# Design review: a minibinder against L-rhamnose mutarotase

Target, L-rhamnose mutarotase from Micromonas pusilla: MDRVRDARSRPASMVKTYVQTVCLREGTEDEYRAYHADCWPAVVKSLAEVGIRELDIYLTPGAGDALSRLVMVMKTTDAFDPAVDFPRHASSSPVVAEWEARMKAFQTPAPEAKQDAWWSPMEQVFDLSAQLASAGARAGYKVPEG

Starting binder, 84 residues: GEEELKRKIRQLRRQIFEVAARLNIHQMAYVAFGQNSPELSRLIREDQAEIDRLDAEHSKYRAQLAAVRAASGQPPPSVEDERD

A model of the two together, with the target as the first chain:
């Protein structure tokens, strides 16, 4: 885990959002799915304990020379700091450290990753709630509840 | 033969996991030092390169095993063939 500075830190909610991406090595897709279908309880507990409220991982299969791609969407408490809390999670027990090491064996940085980075942050380029509020101000309708 | 190929594949898988564990340790240390350590940056790059090399070799032996099994009418190798 390298850089998580692009999270939107000021939504109306008290939840911070981080979106990151990494690739899977060729031939590891099914094993990666199997690991996450039944994630080790110590790992799940540790993620929650460090302030991660939601963590969803999406996979798009590779095609041709393109590797399969993972996108992680994480929602955290306001107190969460990736530079502090991911290391705390990763070192919380030998079981969690083993899990993270296995994930590193399946993953490889995306082609666009900065040197020495693993997961790469993704920029948010559209916010429907913000757009609905702007459109509502012009058109006189309420912003839908999420 | 087939059993020797399976042994090599399992060995390479173990080596990949060992280097991945080293990489994880180096990455955690790199973050802890504010991402300012040229020595840790170098170690991360070396670990990544070693994993890439081992992965390429692992793929080579998997392809050889698949060829051997196809020649004898057997199904291609599975993930279970690689587990310790």
């Amino acid at each position: 885990m390298d850089r998580v500075r692009d999270a939107r830190s000021r939504p109306a909610s008290m939840v911070k959002t981080y979106v990151q991406t990494v690739c899977l090595r060729e031939g590891t897709e099914d094993e990666y799915r199997a690991y996450h279908a039944d994630c080790w309880p110590a790992v799940v507990k540790s993620l929650a304990e460090v302030g991660i409220r939601e963590l969803d991982i999406y996979l798009t299969p590779g095609a041709g020379d393109a590797l399969s791609r993972l996108v992680m969407v994480m929602k955290t408490t306001d107190a969460f700091d990736p530079a502090v809390d991911f290391p705390r999670h990763a070192s919380s027990s030998p079981v969690v450290a083993e899990w993270e090491a296995r994930m590193k064996a399946f993953q490889t940085p995306a082609p666009e990753a900065k040197q020495d980075a693993w997961w790469s942050p993704m920029e948010q380029v559209f916010d429907l709630s913000a757009q609905l509020a702007s459109a509502g101000a012009r058109a006189g309708y309420k912003v839908p509840e999420g | 033969g087939e059993e020797e190929l399976k042994r090599k594949i399992r060995q390479l898988r173990r080596q990949i996991f060992e280097v991945a564990a080293r990489l994880n340790i180096h990455q955690m240390a790199y973050v802890a030092f504010g991402q300012n350590s040229p020595e840790l940056s170098r170690l991360i790059r070396e670990d990544q390169a070693e994993i890439d090399r081992l992965d390429a070799e692992h793929s080579k032996y998997r392809a050889q095993l698949a060829a051997v099994r196809a020649a004898s009418g057997q199904p291609p190798p599975s993930v279970e063939d690689e587990r310790d």

The binder's first helix lies along target residues A83 to A105, while its second reaches target R25, D116 and W118. Target E31 pairs with binder R13 and R83. All structures and changes in binding described here are computed predictions, unconfirmed by measurement. Mutations always refer to the binder, and each trial builds on the best design so far.

## The surface around target A101 and K104

Trial 1. Carrying A21Q+I44V+V79I, the binder is predicted to roughly match the starting design. Q21 and the loop residue I79 turn glancing contacts into packing against target A101 and E31, respectively, while shortening I44 removes a faint contact with target D116. These changes may cancel or simply matter little, and none is kept.

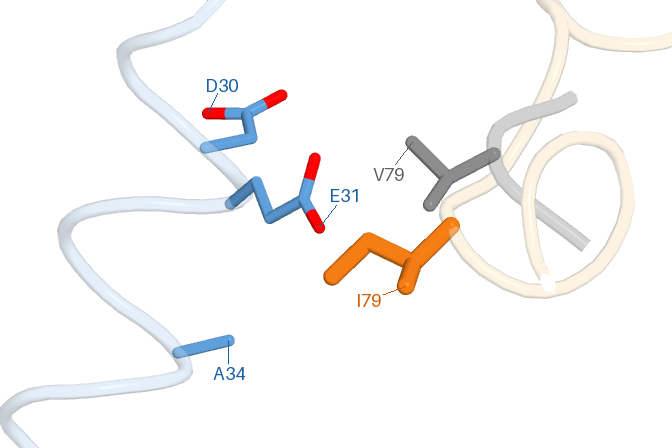
V79I near target D30, E31 and A34, with the old side chain gray, the new one orange and the target blue. The close-ups each come from a single predicted structure, whose polar contacts are dashed; the text goes by what most predictions agree on, which may be fewer bonds.

Trial 2. In the A20G+L23I+Y30D variant, the modelled hold on the target is weaker, and no reliable pose emerges. Glycine removes the methyl group resting on target K104 and A105, isoleucine reshapes the contact with target K104 and W118, and aspartate puts negative charge near target D116. Any of these could be responsible.

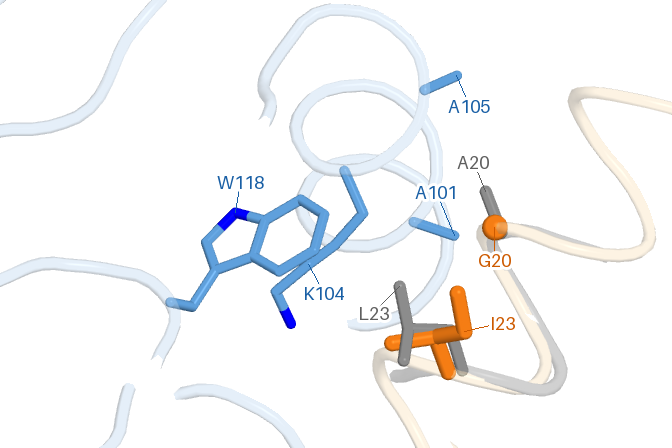
A20G and L23I with target A101, K104, A105 and W118.

Trial 3. With L23F+N24E+I51Y, the binder likely ranks below the best design so far, and its placement is uncertain. Aromatic rings may crowd the spaces where L23 meets target W118 and I51 meets target R25. Glutamate could pair with target K104, as N24 does by hydrogen bonding, but target E100 is also nearby.

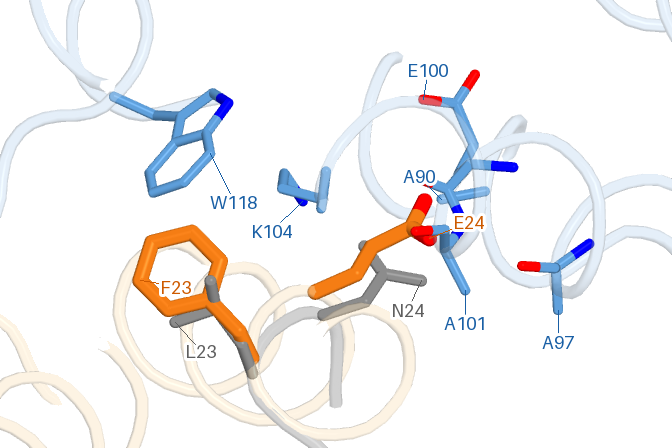
N24E and L23F with target E100, K104 and W118.

Trial 4. The predicted verdict on A20M+Q35L+R45Q is destabilizing for binding, with no dependable pose. Methionine may be too long for A20's place against target K104 and A105, and R45Q gives up the salt bridge to target D116. Q35, in a loop, has no lasting contact to lose.

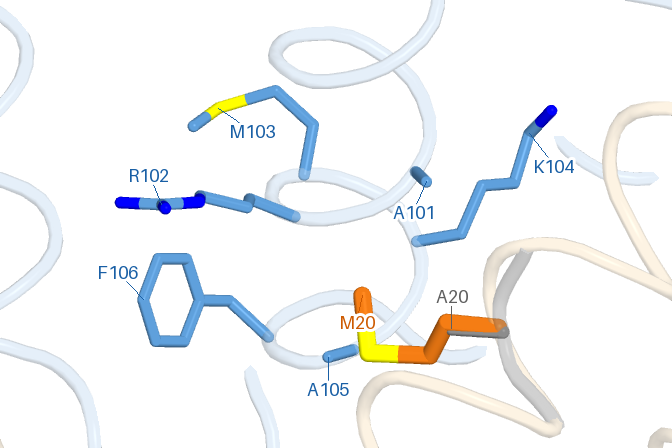
A20M with target A101, K104 and A105.

Trial 5. For L23F+N24T+Q48F, predicted affinity is lower, and the complex is poorly defined. L23 and Q48 both rest on target W118, so phenylalanines at both may overfill that space. Threonine may also be too short to keep N24's hydrogen bond to target K104. The starting design remains the best so far.

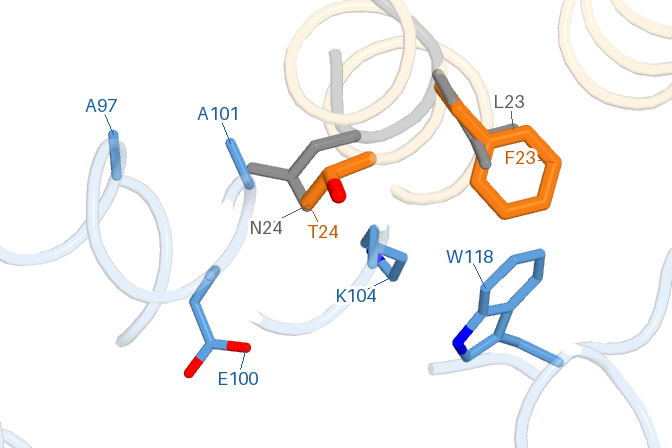
N24T and L23F with target A101, K104 and W118.

## The flanks at target R25, E26 and P87

Trial 6. Carrying S59I alone, the binder is predicted to outperform the starting design. S59, on the second helix, has no stable contact, whereas isoleucine packs against target E26, plausibly along its nonpolar stem.

The interface also adjusts elsewhere: binder D55 gains a salt bridge to target R25, F17 shifts from target A105 to A101, and L23 loses its packing on target K104. The benefit may therefore combine a new contact with better seating. S59I is carried forward.

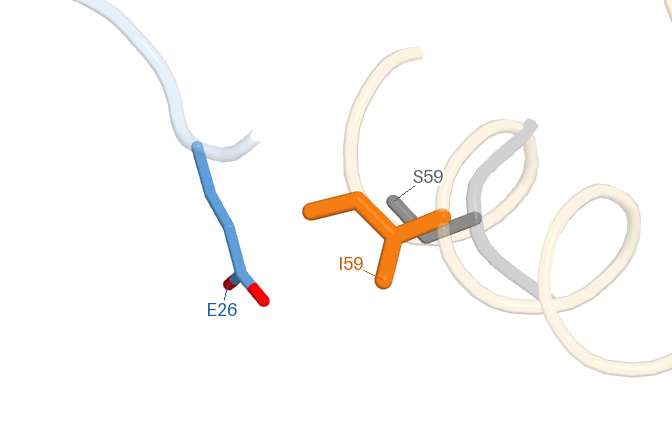
S59I beside target E26.

Trial 7. In the L23R+V31M+V79Y variant, the modelled hold is far weaker, with no trustworthy pose. Each mutation enlarges a side chain already in contact: L23 with target W118, V31 with target A83 and P87, and V79 with target E31. Arginine also brings positive charge near target K104, so crowding and repulsion are both plausible.

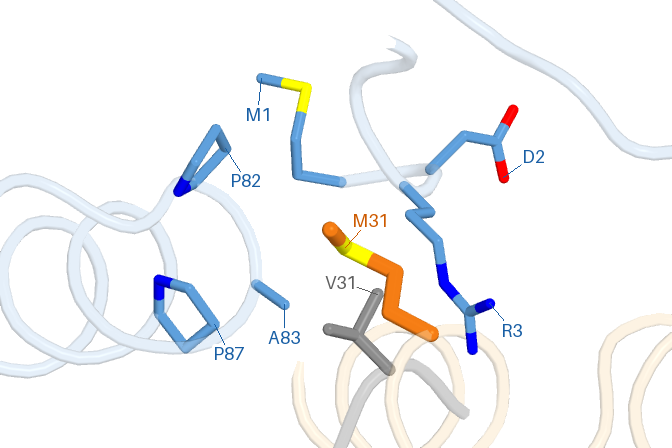
V31M with target A83 and P87.

Trial 8. With V31A+S41A+I59A, the binder likely ranks far below the best design so far, and its position is unresolved. Alanine trims the side chain facing target A83 and P87, removes the hydroxyl that bonds to target D116, and cuts back the new contact with target E26. Their separate costs are unknown.

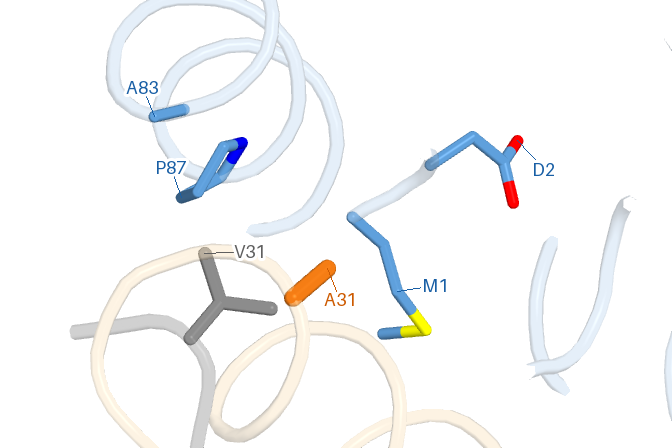
V31A with target A83 and P87.

Trial 9. The predicted verdict on Q27S+Q35I+D55E is strongly destabilizing, without a convincing pose. Q27 both packs against and hydrogen-bonds to target K104, which serine probably cannot reach. D55E preserves charge, but its extra length may misalign the salt bridge to target R25. Q35I changes a loop residue with no persistent contact.

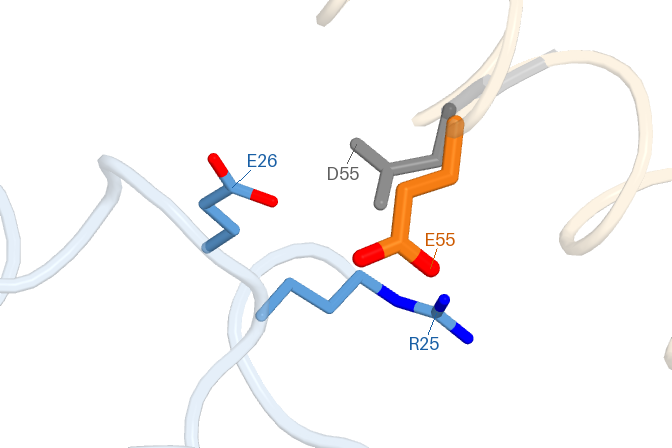
D55E with target R25 and E26.

Trial 10. For R13E+R45T+D52E, predicted affinity is much lower, and no clear binding mode appears. Each position supplies a salt bridge. R13E reverses the charge facing target E31, R45T removes the charge facing target D116, and D52E lengthens the partner of target R25. The reversal is a natural suspect, but it is not isolated.

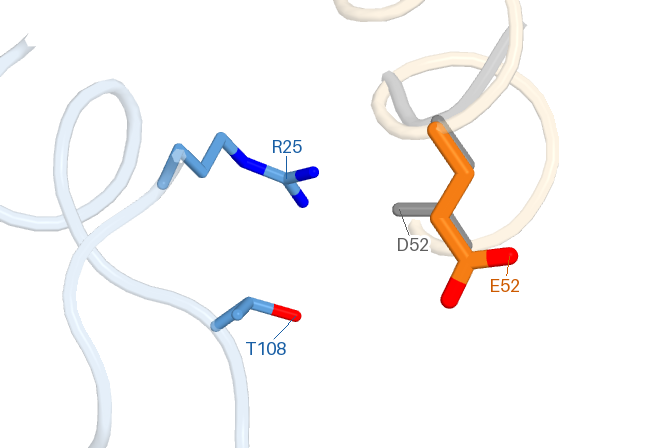
D52E with target R25 and T108.

## The patch around target A105

Trial 11. Carrying only A20L, the binder is predicted to fall far short of the best design so far, losing its defined pose. Alanine sits directly against target K104 and A105. The likely explanation is that the helices approach too closely for leucine, so added hydrophobic bulk pushes them apart.

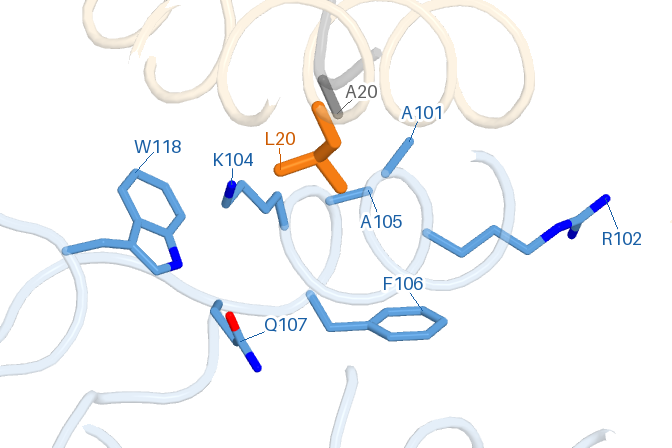
A20L with target A101, K104 and A105.

Trial 12. In the F17M+Q48S+I51V variant, the modelled hold is far weaker, and the pose is unreliable. Methionine replaces a broad ring lying across target E98, A101 and R102. Serine and valine shorten the side chains resting on target W118 and R25, respectively. Together they probably leave too little packing.

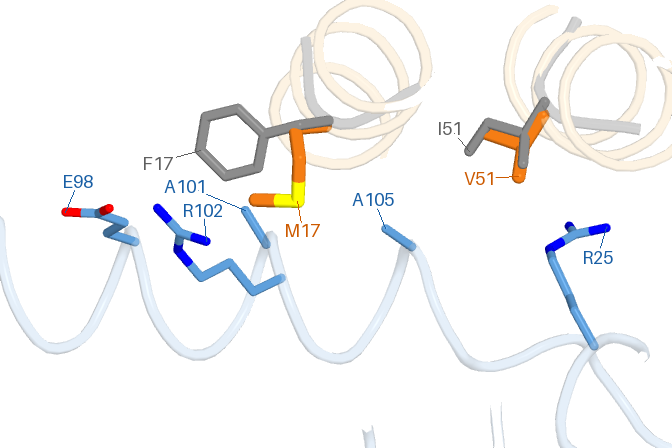
F17M and I51V with target R25, E98, A101 and R102.

Trial 13. With I16V, the binder likely ranks far below the best design so far and cannot be placed with confidence. I16 packs against target A105, and valine is just one carbon smaller. That reach may be needed to meet so small a partner, although the contact alone hardly explains the size of the effect.

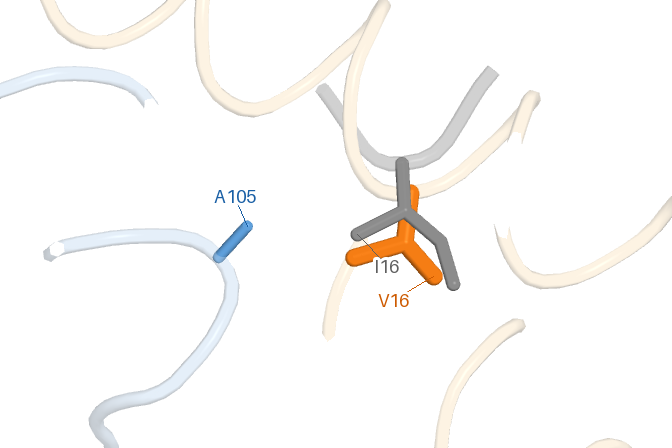
I16V beside target A105.

## The loops and rim of the interface

Trial 14. The predicted verdict on I59L+V79D+R83L is destabilizing, though a pose survives. Leucine preserves packing on target E26, but V79D trades packing on target E31 for a probably repulsive approach to target D30. R83 has no steady contact by this stage, and leucine only grazes target E31. Binder F17 also slips back from target A101 to A105, while I51 and D55 lose packing on target R25.

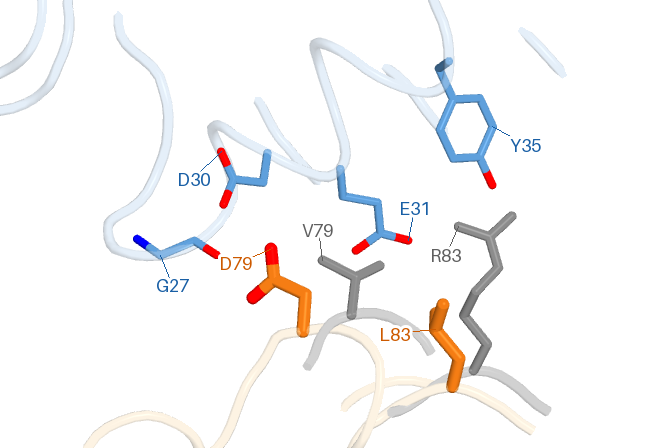
V79D and R83L with target D30 and E31.

Trial 15. For Y30K+Q35T+Q48Y, predicted affinity is much lower, with no settled pose. Y30 only brushes target D116, and lysine might seem a good partner for that acid. Any such benefit is insufficient, perhaps because tyrosine fits poorly where Q48 meets target W118. Q35T alters no steady contact.

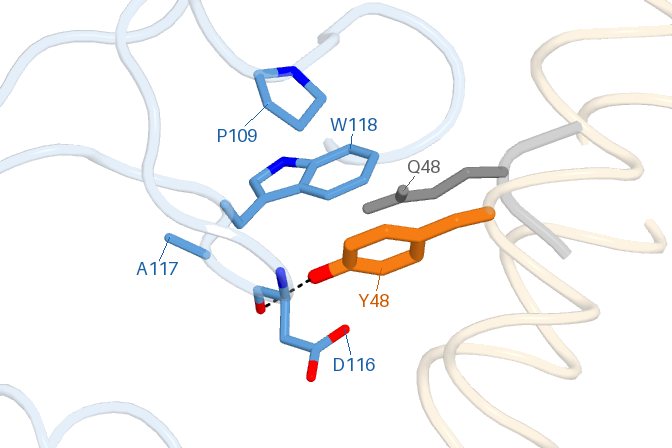
Q48Y with target P109, D116 and W118.

Trial 16. Carrying Q35N+I51L+H58I, the binder is predicted to outperform the best design so far. Position 51 goes from packing on target R25 to lightly touching target R25 and K104, and binder N24 gains packing on target E100. Positions 35 and 58 have no steady target contact before or after. The contacts do not clearly explain the gain, and all three mutations are kept.

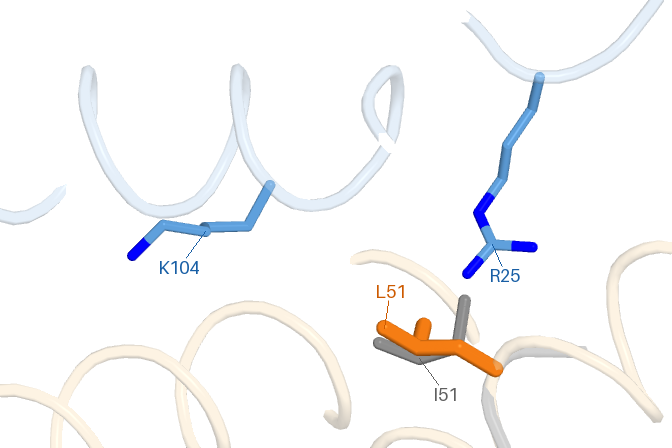
I51L with target R25 and K104.

Trial 17. In the A20L+A21L+R45Q variant, the modelled hold is far weaker, and the pose is again uncertain. Leucine returns to the tight spot against target K104 and A105, which may suffice to explain the loss given trial 11. A21L adds bulk near target A101, while R45 by now only skims target Q115 and D116.

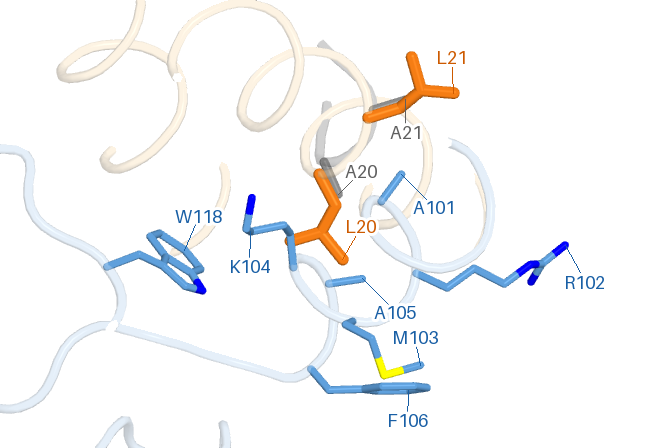
A20L and A21L with target A101, K104 and A105.

Trial 18. With E2Q+V31A+S37D, the binder likely ranks above the best design so far. Alanine retains valine's packing on target P87, suggesting that V31A was not the main problem in trial 8. Positions 2 and 37 stay out of steady contact, so the interface offers no obvious reason for the gain. All three mutations are kept.

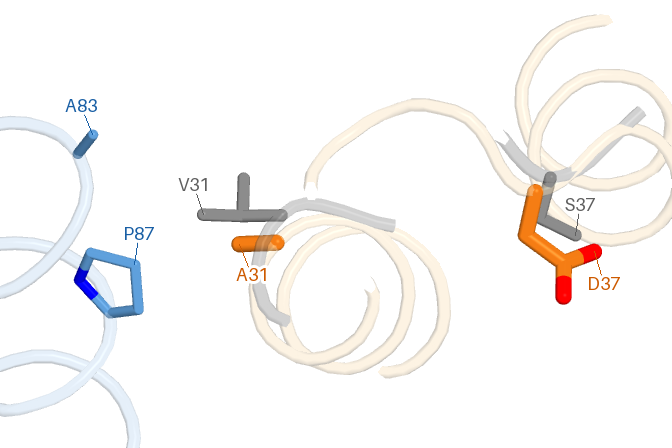
V31A and S37D, with target A83 and P87.

## What the target wants from a binder

The best design overall combines E2Q+V31A+Q35N+S37D+I51L+H58I+S59I. It is predicted to bind far better than the start, with a confidently modelled interface.

Final binder: GQEELKRKIRQLRRQIFEVAARLNIHQMAYAAFGNNDPELSRLIREDQAELDRLDAEIIKYRAQLAAVRAASGQPPPSVEDERD

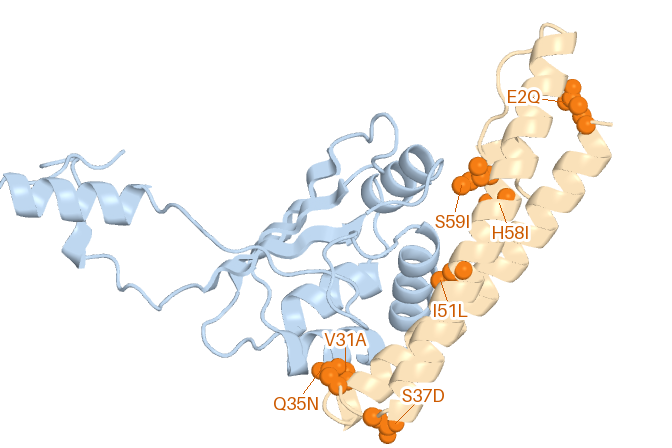
The whole final complex, target pale blue and binder pale orange, with side chains that differ from the start as orange spheres.

The predictions favor a closely fitted first helix. Single mutations give the clearest guidance: keep isoleucine at binder position 16 against target A105, and alanine at 20 against target K104 and A105. Around them, binder F17 covers target A101 and R102, L23 and Q48 rest on target W118, and N24 and Q27 hydrogen-bond to target K104. Binder M28 packs on target A90 and S91, and alanine suffices at 31 against target P87.

On the second helix, the predictions favor a hydrophobic side chain at 59 reaching target E26, with isoleucine the only substitution shown to help alone. The final model also pairs binder D52 and D55 with target R25, and binder R13 with target E31, while binder Y30 and S41 hydrogen-bond to target D116. These polar contacts are worth preserving, though none is tested individually.

The predictions argue most directly against enlarging position 20 or shortening 16. Evidence from combined mutations also counsels against bulky replacements at 23 and 48, and against acids at 13 or 79, facing target E31 and D30.